User: The target is a UspA domain-containing protein. Where does this 63-residue minibinder sit on it?

Target sequence: MSDAVSQPTVRRPHRPVIVGIVPGQPARVLREASHYARLHGASLLVAHVDVTRFVSYEDPDGYVHTAPINLDAIPGEALEAQLRDEASRSLSGVDVAWQLEMLAGDPALAMKDLAERTDARLIVVGTRKRGIGDSIREFFTGSVAARLAHRQPRPILVVPTGEPVKDDEDPWRERRSWPEEL

Starting binder: SYKILKREILEDDTYLILQDEDGMKFYVFEFYSRYGELLGLIGNPEKYVDEMLEIVKILISNQ

Co-folded model of the target and the binder:
């Protein structure tokens, strides 16, 4: 089959797992998301939200048009290629159907909209923090996960992606030290 | 800012209930996956607790 028209790529996945990615993100975010998706026979929607653009309108066929927040901003064709390459490497050898979704605007709102449109079973995001432990207040401040949790009810899996830490450069060194008091 | 309201045991797992400044509550689990990765799971306690428990059980590394 060499006719691209005979292979629609816009079919909506049934109850997918959505995973948000950024350039250079460690592979384990995609790995954890894909593990859950594979066990449910679900596809994986790998989403990136380009915060340098906003949605200007959606035409009657559902095609979304974006414009840069800064008129000097460059469209993200290279960014999309980089993310596709990184996702392909991270998911190499994993038996899961996946596709890349390039979104624009506010990450929490864009991810919420995607989850609602697809009736997603899980939203997965990475965090640069090493854990959730004693930094709960800081973890939730301004994070995409916290903003998603405020705006939609589906579960959100947070995958810490903090660098290997030696010495004392991370003030969140404690892990699983949840306060016991309520 | 968030307050920790409660620590509850739900089907052998422990989670926290957090409350923000507007009074909204969240269930939060922190656990190790089957691959040894530290993960957090956050959700609305009134609607998805059963699904959250299933997610944790699937992702836990224990045999």
């Amino acid at each position: 089959m060499s006719d691209a028209v005979s292979q629609p790529t816009v079919r909506r996945p049934h109850r997918p797992v959505i995973v948000g990615i950024v350039p250079g993100q460690p592979a384990r975010v995609l790995r954890e998301a894909s593990h859950y998706a594979r066990l449910h026979g679900a596809s994986l929607l790998v989403a990136h939200v380009d915060v340098t653009r906003f949605v200007s309108y959606e035409d009657p066929d559902g095609y979304v048009h974006t414009a840069p927040i800064n008129l000097d901003a460059i469209p993200g064709e290279a960014l999309e290629a980089q993310l596709r390459d990184e996702a392909s490497r991270s998911l190499s050898g994993v038996d899961v159907a996946w596709q890349l979704e390039m979104l624009a605007g506010d990450p929490a709102l864009a991810m919420k909209d995607l989850a609602e449109r697809t009736d997603a079973r899980l939203i997965v995001v990475g965090t640069r923090k090493r854990g959730i432990g004693d930094s709960i207040r800081e973890f939730f401040t301004g994070s995409v996960a916290a903003r998603l949790a405020h705006r939609q009810p589906r579960p959100i899996l947070v995958v810490p992606t903090g660098e290997p830490v030696k010495d004392d450069e991370d003030p969140w060194r404690e892990r699983r030290s949840w306060p016991e008091e309520l | 800012s968030y307050k920790i309201l409660k620590r509850e045991i739900l089907e052998d797992d422990t989670y926290l209930i957090l409350q923000d400044e507007d009074g909204m509550k969240f269930y939060v689990f922190e656990f190790y996956s089957r691959y040894g990765e530290l993960l957090g799971l956050i959700g609305n306690p009134e609607k998805y607790v059963d699904e959250m428990l299933e997610i944790v059980k699937i992702l836990i590394s224990n045999q």

Reply: The binder's fourth strand pairs with the target strand running from Ile156 to Pro160. Its sheet also covers target Phe140 and His150, while its helix lies against target Tyr36 and Pro155. All structures and outcomes here are computed, not measured, and reflect how a structure prediction model rates each variant's interface.

User: What does G40I do in the first round?

Reply: It is predicted to stabilize the complex, and the variant becomes the current lead. Binder Gly40, in the fourth strand, offers only a backbone hydrogen bond to target Val158. Isoleucine keeps that bond and reaches target Gly131, Ile132 and Phe139, probably covering nonpolar surface that glycine leaves bare.

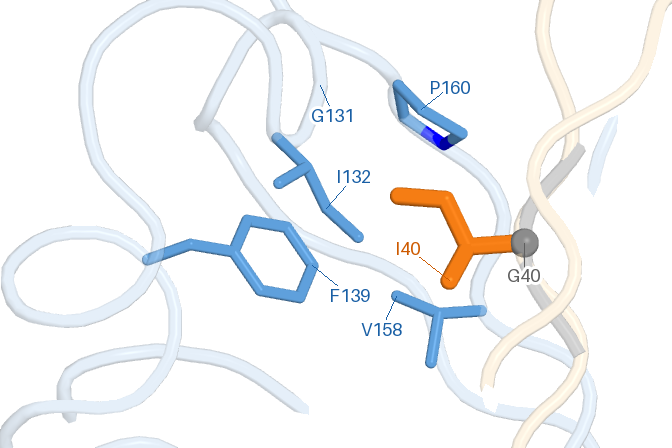
G40I, with the old side chain gray, the new one orange, and target Gly131, Ile132, Phe139 and Val158 blue. Dashes in these pictures mark polar contacts in a single prediction; the text goes by what most predictions agree on, which may be fewer bonds.

User: And L39Y, next door?

Reply: The model expects a less stable complex, so leucine stays. Binder Leu39 rests against target Glu32 and Val159. Tyrosine instead meets target Gly131, Ile132, Phe139 and Pro160, and the binder shifts. The ring may not fit leucine's place, so its new contacts come at the cost of the old arrangement.

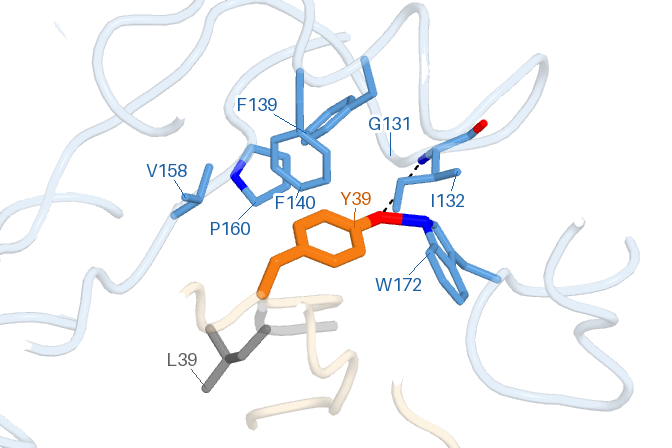
L39Y beside target Gly131, Ile132, Phe139 and Pro160.

User: How does I42V fare?

Reply: Predicted stability is about the same, and the edit is not kept. Both residues touch target Phe140 and hydrogen-bond through the backbone to target Ile156. Valine, also branched and suited to strands, seems able to do the same job.

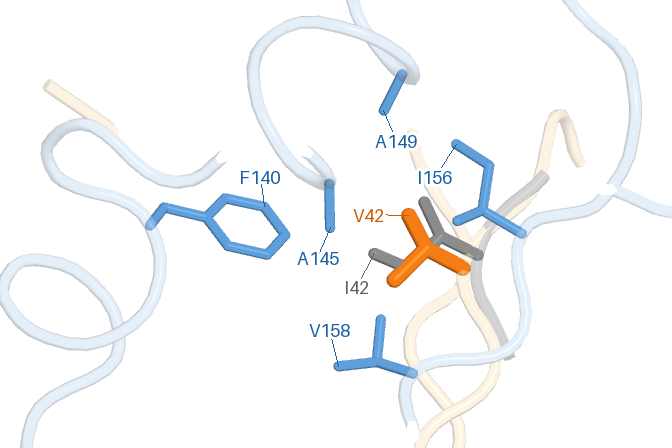
I42V near target Phe140, Ala149 and Ile156.

User: What about F26T?

Reply: It leaves the modelled complex about as stable, so the current lead stands. Binder Phe26, in the third strand, covers target Ala149 and His150, whereas threonine only grazes Ala149. Binder Asp20 also loses its hydrogen bond to target His150, suggesting that these contacts contribute little.

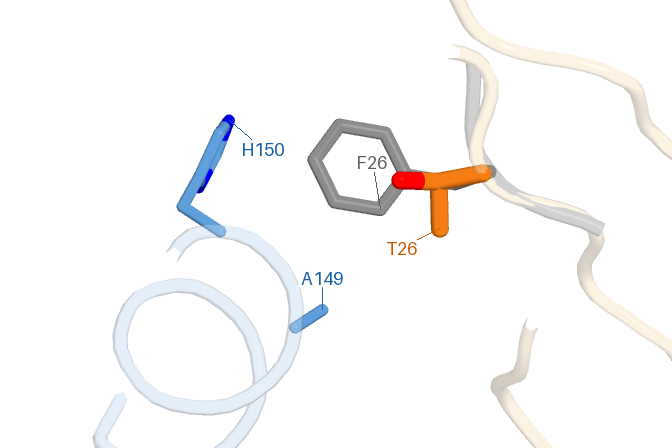
F26T facing target Ala149 and His150.

User: What happens with I4L and G43L together?

Reply: The pair is predicted to destabilize the complex greatly and is dropped. Binder position 4, in the first strand, touches target Ile136 either way. In the fourth strand, binder Leu43 presses on target Pro155, which glycine hardly reaches, while binder Arg34 loses target Glu32 and His35. Crowding beside the paired strands is plausible, but neither edit is tested alone.

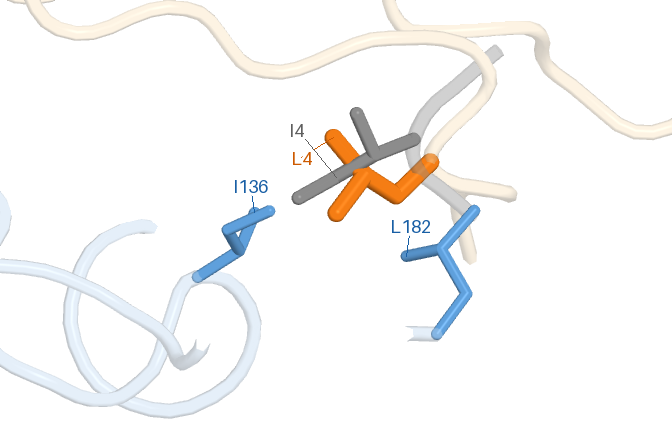
I4L with target Ile136 and Leu182.

User: And R7Q?

Reply: Computed stability hardly moves, and arginine stays. In the current lead, Arg7 on the binder's first strand has no steady partner, and glutamine only brushes target Trp178, Pro179 and Leu182. The position appears peripheral.

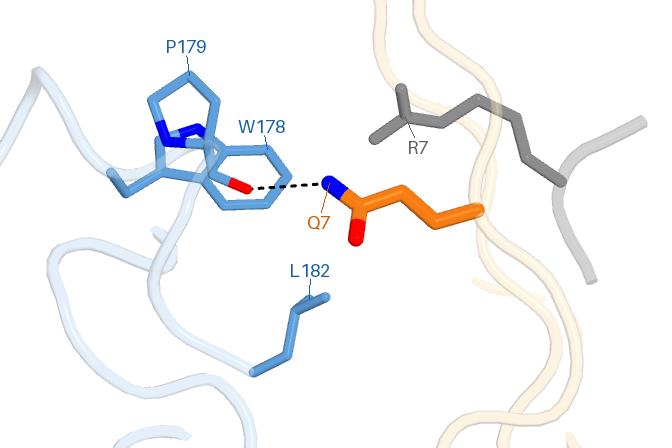
R7Q near target Trp178, Pro179 and Leu182.

User: What does the round with E30W show?

Reply: Strong destabilization is predicted, so the current lead is unchanged. Binder Glu30, in the third strand, touches target Ile132 and hydrogen-bonds to its backbone. Tryptophan contacts target Ile132 and Trp178 but loses that bond. The binder shifts, and its salt bridges to target Arg28 and Glu32 disappear. The ring is probably too bulky here.

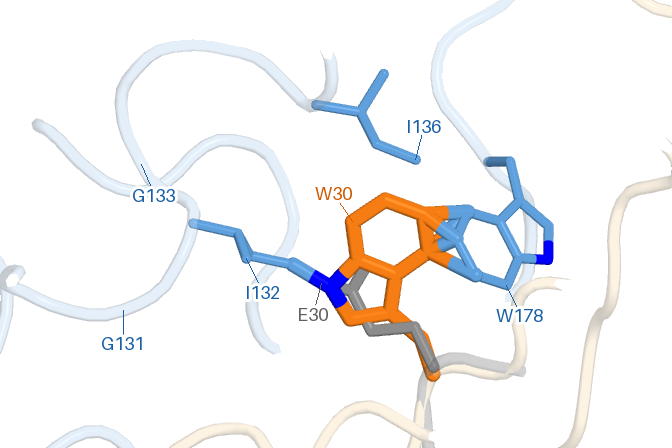
E30W beside target Gly131, Ile132, Gly133 and Trp178.

User: How about L59V, in the binder's helix?

Reply: This edit stabilizes the predicted complex and is carried forward. Leucine touches target Leu157, while valine leans on target Tyr36. Elsewhere, binder Tyr48 gains a hydrogen bond to target Arg154, and binder Glu51 meets target Pro155. The helix may settle differently, though that need not mean a general preference for a smaller residue.

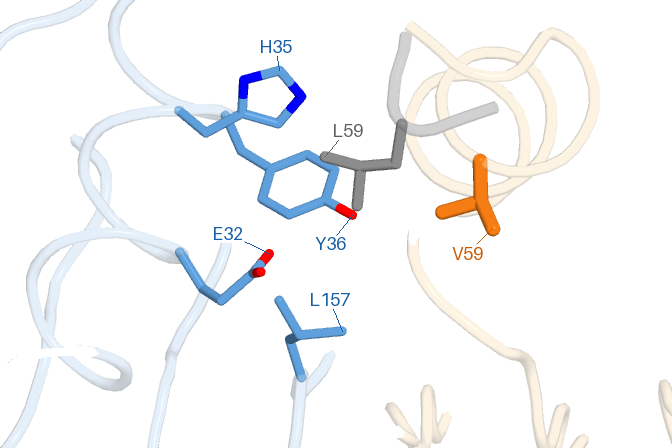
L59V among target Glu32, His35, Tyr36 and Leu157.

User: And E30N combined with R34L?

Reply: Together they are expected to destabilize the complex severely, and neither is kept. Binder Glu30's hydrogen bond to target Ile132 goes, as does the light contact between binder loop residue Arg34 and target His35. Neither replacement finds a steady partner, the binder moves, and its Leu39 leaves target Glu32 and Val159. This round cannot divide the blame.

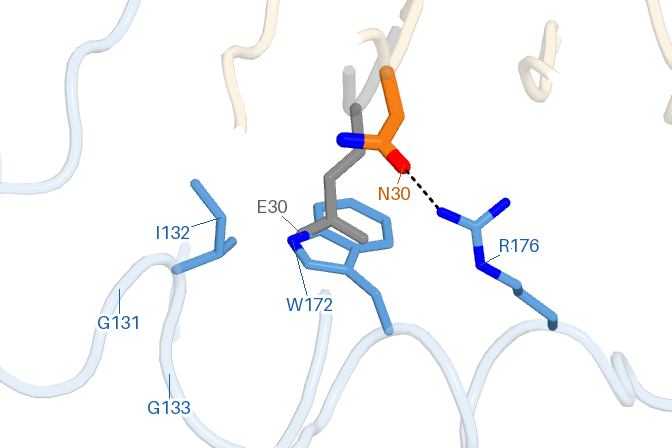
E30N with target Gly131, Ile132 and Gly133.

User: What does L38V do?

Reply: The prediction is neutral, so leucine remains. Either side chain at this fourth-strand position lies against target Pro160, and the shorter one apparently suffices.

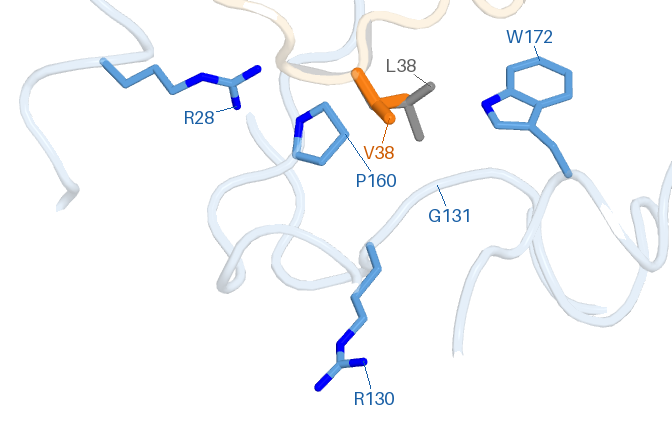
L38V near target Arg28, Gly131 and Pro160.

User: What about D13Y with V59L?

Reply: The combination is predicted to stabilize the complex and becomes the current lead. Restored binder Leu59 touches both Tyr36 and Leu157 on the target. In a binder loop, Asp13 skims target Arg175, while Tyr13 has no steady contact. Binder Glu37 gains a salt bridge to target Arg31, and binder Asn44 a hydrogen bond to the backbone of target Ala149. Only D13Y separates this design from the first round's lead, which suggests that tyrosine helps, but its contacts do not explain how.

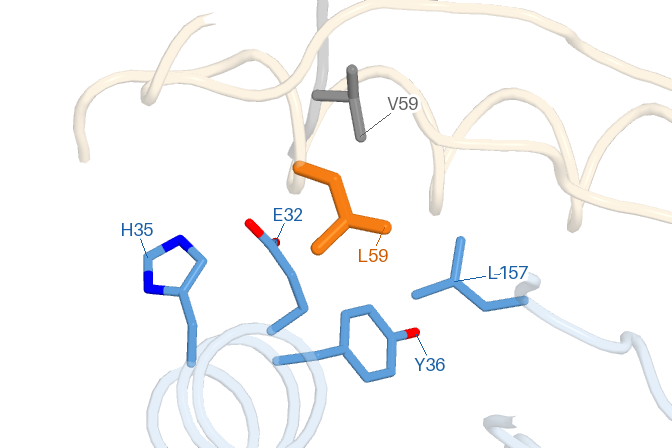
V59L among target Glu32, His35, Tyr36 and Leu157.

User: How does Y2Q compare?

Reply: Modelled stability holds level, and tyrosine is retained. Binder Tyr2, in a loop, contacts target Phe140 and His150, while glutamine keeps only Phe140. Again, a contact with target His150 looks dispensable.

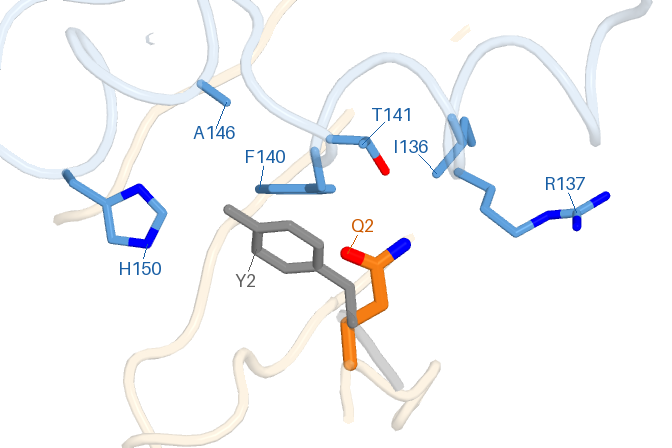
Y2Q beside target Phe140, Ala146 and His150.

User: And L41F?

Reply: It destabilizes the computed complex and is set aside. Binder Leu41, in the fourth strand, sits against target Leu157. Phenylalanine adds target Leu122, Pro155 and Ile156, but binder Arg34 loses its hydrogen bond to target His35, and binder Glu37 its salt bridge to target Arg31. Accommodating the ring may disturb those polar contacts.

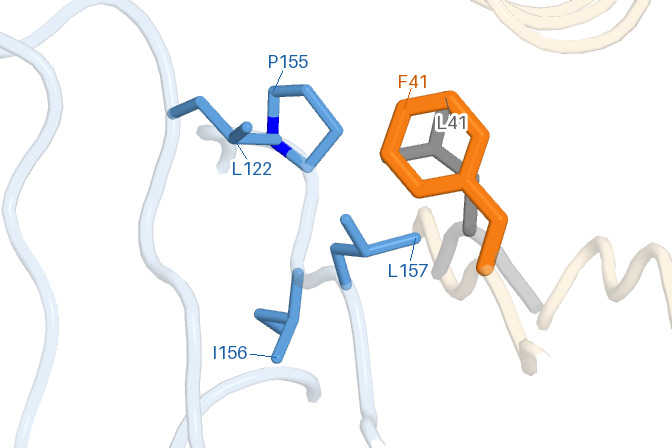
L41F with target Leu122, Pro155, Ile156 and Leu157.

User: What comes of I9V?

Reply: No real change in stability is predicted, and the current lead stands. Neither residue at this first-strand position makes steady contact with the target, which fits the result.

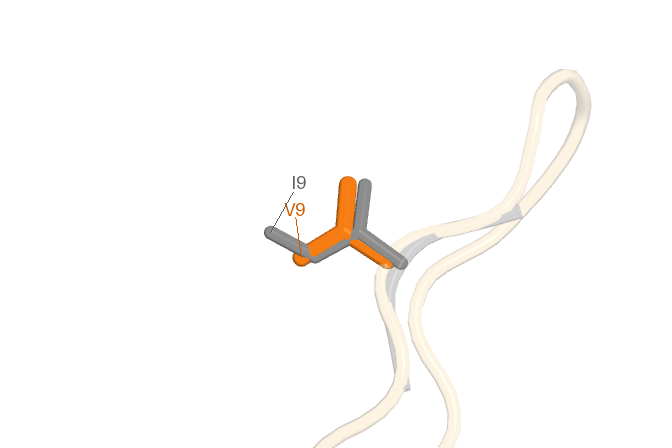
I9V, with no target residue close enough to draw.

User: What about R7K plus E30T?

Reply: The complex is expected to be about equally stable, so neither edit is adopted. Binder Lys7 hydrogen-bonds to the backbone of target Trp172, where arginine has no steady partner. Binder position 30 trades target Ile132 for Trp172. Glutamate is therefore replaceable there, at least alongside R7K.

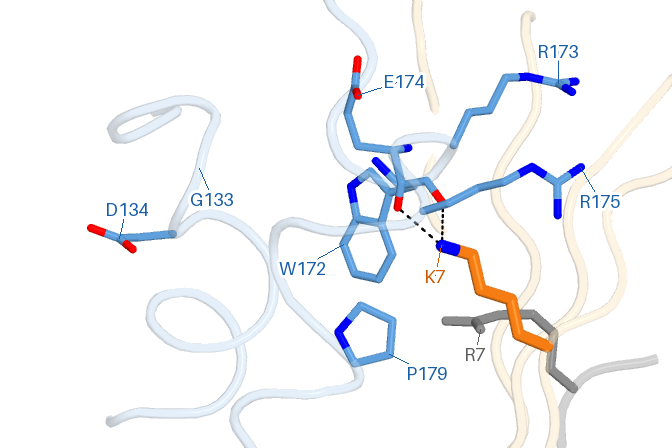
R7K near target Trp172, Arg173 and Glu174.

User: And R34E?

Reply: A large destabilization is predicted, and arginine stays. Binder Arg34 lies against target His35 and hydrogen-bonds to it, whereas glutamate holds no steady contact. The binder shifts, and its Glu37 loses the salt bridge to target Arg28. Lost reach or repulsion from target Glu32 could be responsible, and the former would also fit the round containing R34L.

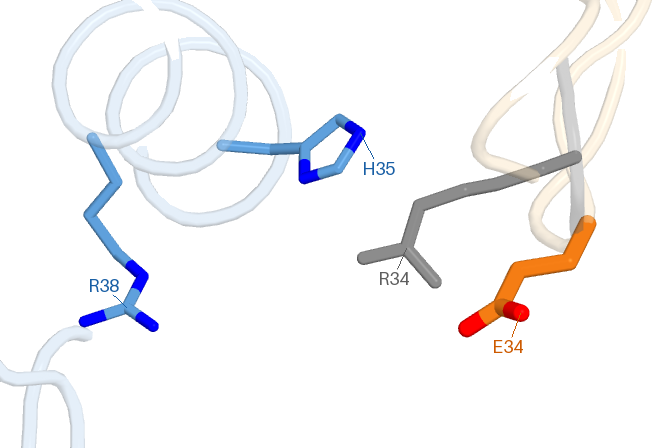
R34E facing target His35 and Arg38.

User: Which design ranks best overall?

Reply: The one carrying G40I and D13Y, with position 59 back at leucine. Its complex is predicted to be far more stable than the starting one, and the model is confident in the interface.

Final binder: SYKILKREILEDYTYLILQDEDGMKFYVFEFYSRYGELLILIGNPEKYVDEMLEIVKILISNQ

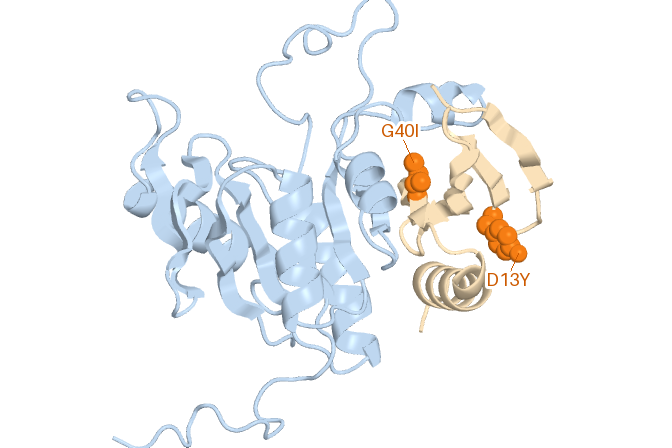
The whole final complex, with the target pale blue, the binder pale orange, and the changed binder side chains, Tyr13 and Ile40, as orange spheres.

User: What does this target want from a binder?

Reply: The predictions favor a binder strand whose backbone pairs with target Ile156 and Val158 and whose side chains are aliphatic. That means isoleucine at binder position 40 against target Phe139, leucine at binder positions 39 and 41, leucine or valine at 38, and isoleucine or valine at 42.

Around that strand, they favor binder Arg34 beside target His35 and an aliphatic residue at binder position 59 against target Tyr36. Binder Tyr13 is favored for unclear reasons, while binder positions 2, 7, 9 and 26 tolerate the replacements tried.

They argue against aromatic rings at binder positions 39 and 41, tryptophan at 30, glutamate at 34, and the pairs I4L with G43L and E30N with R34L. Added bulk is favored where it covers open surface, and disfavored where it pushes the binder out of place.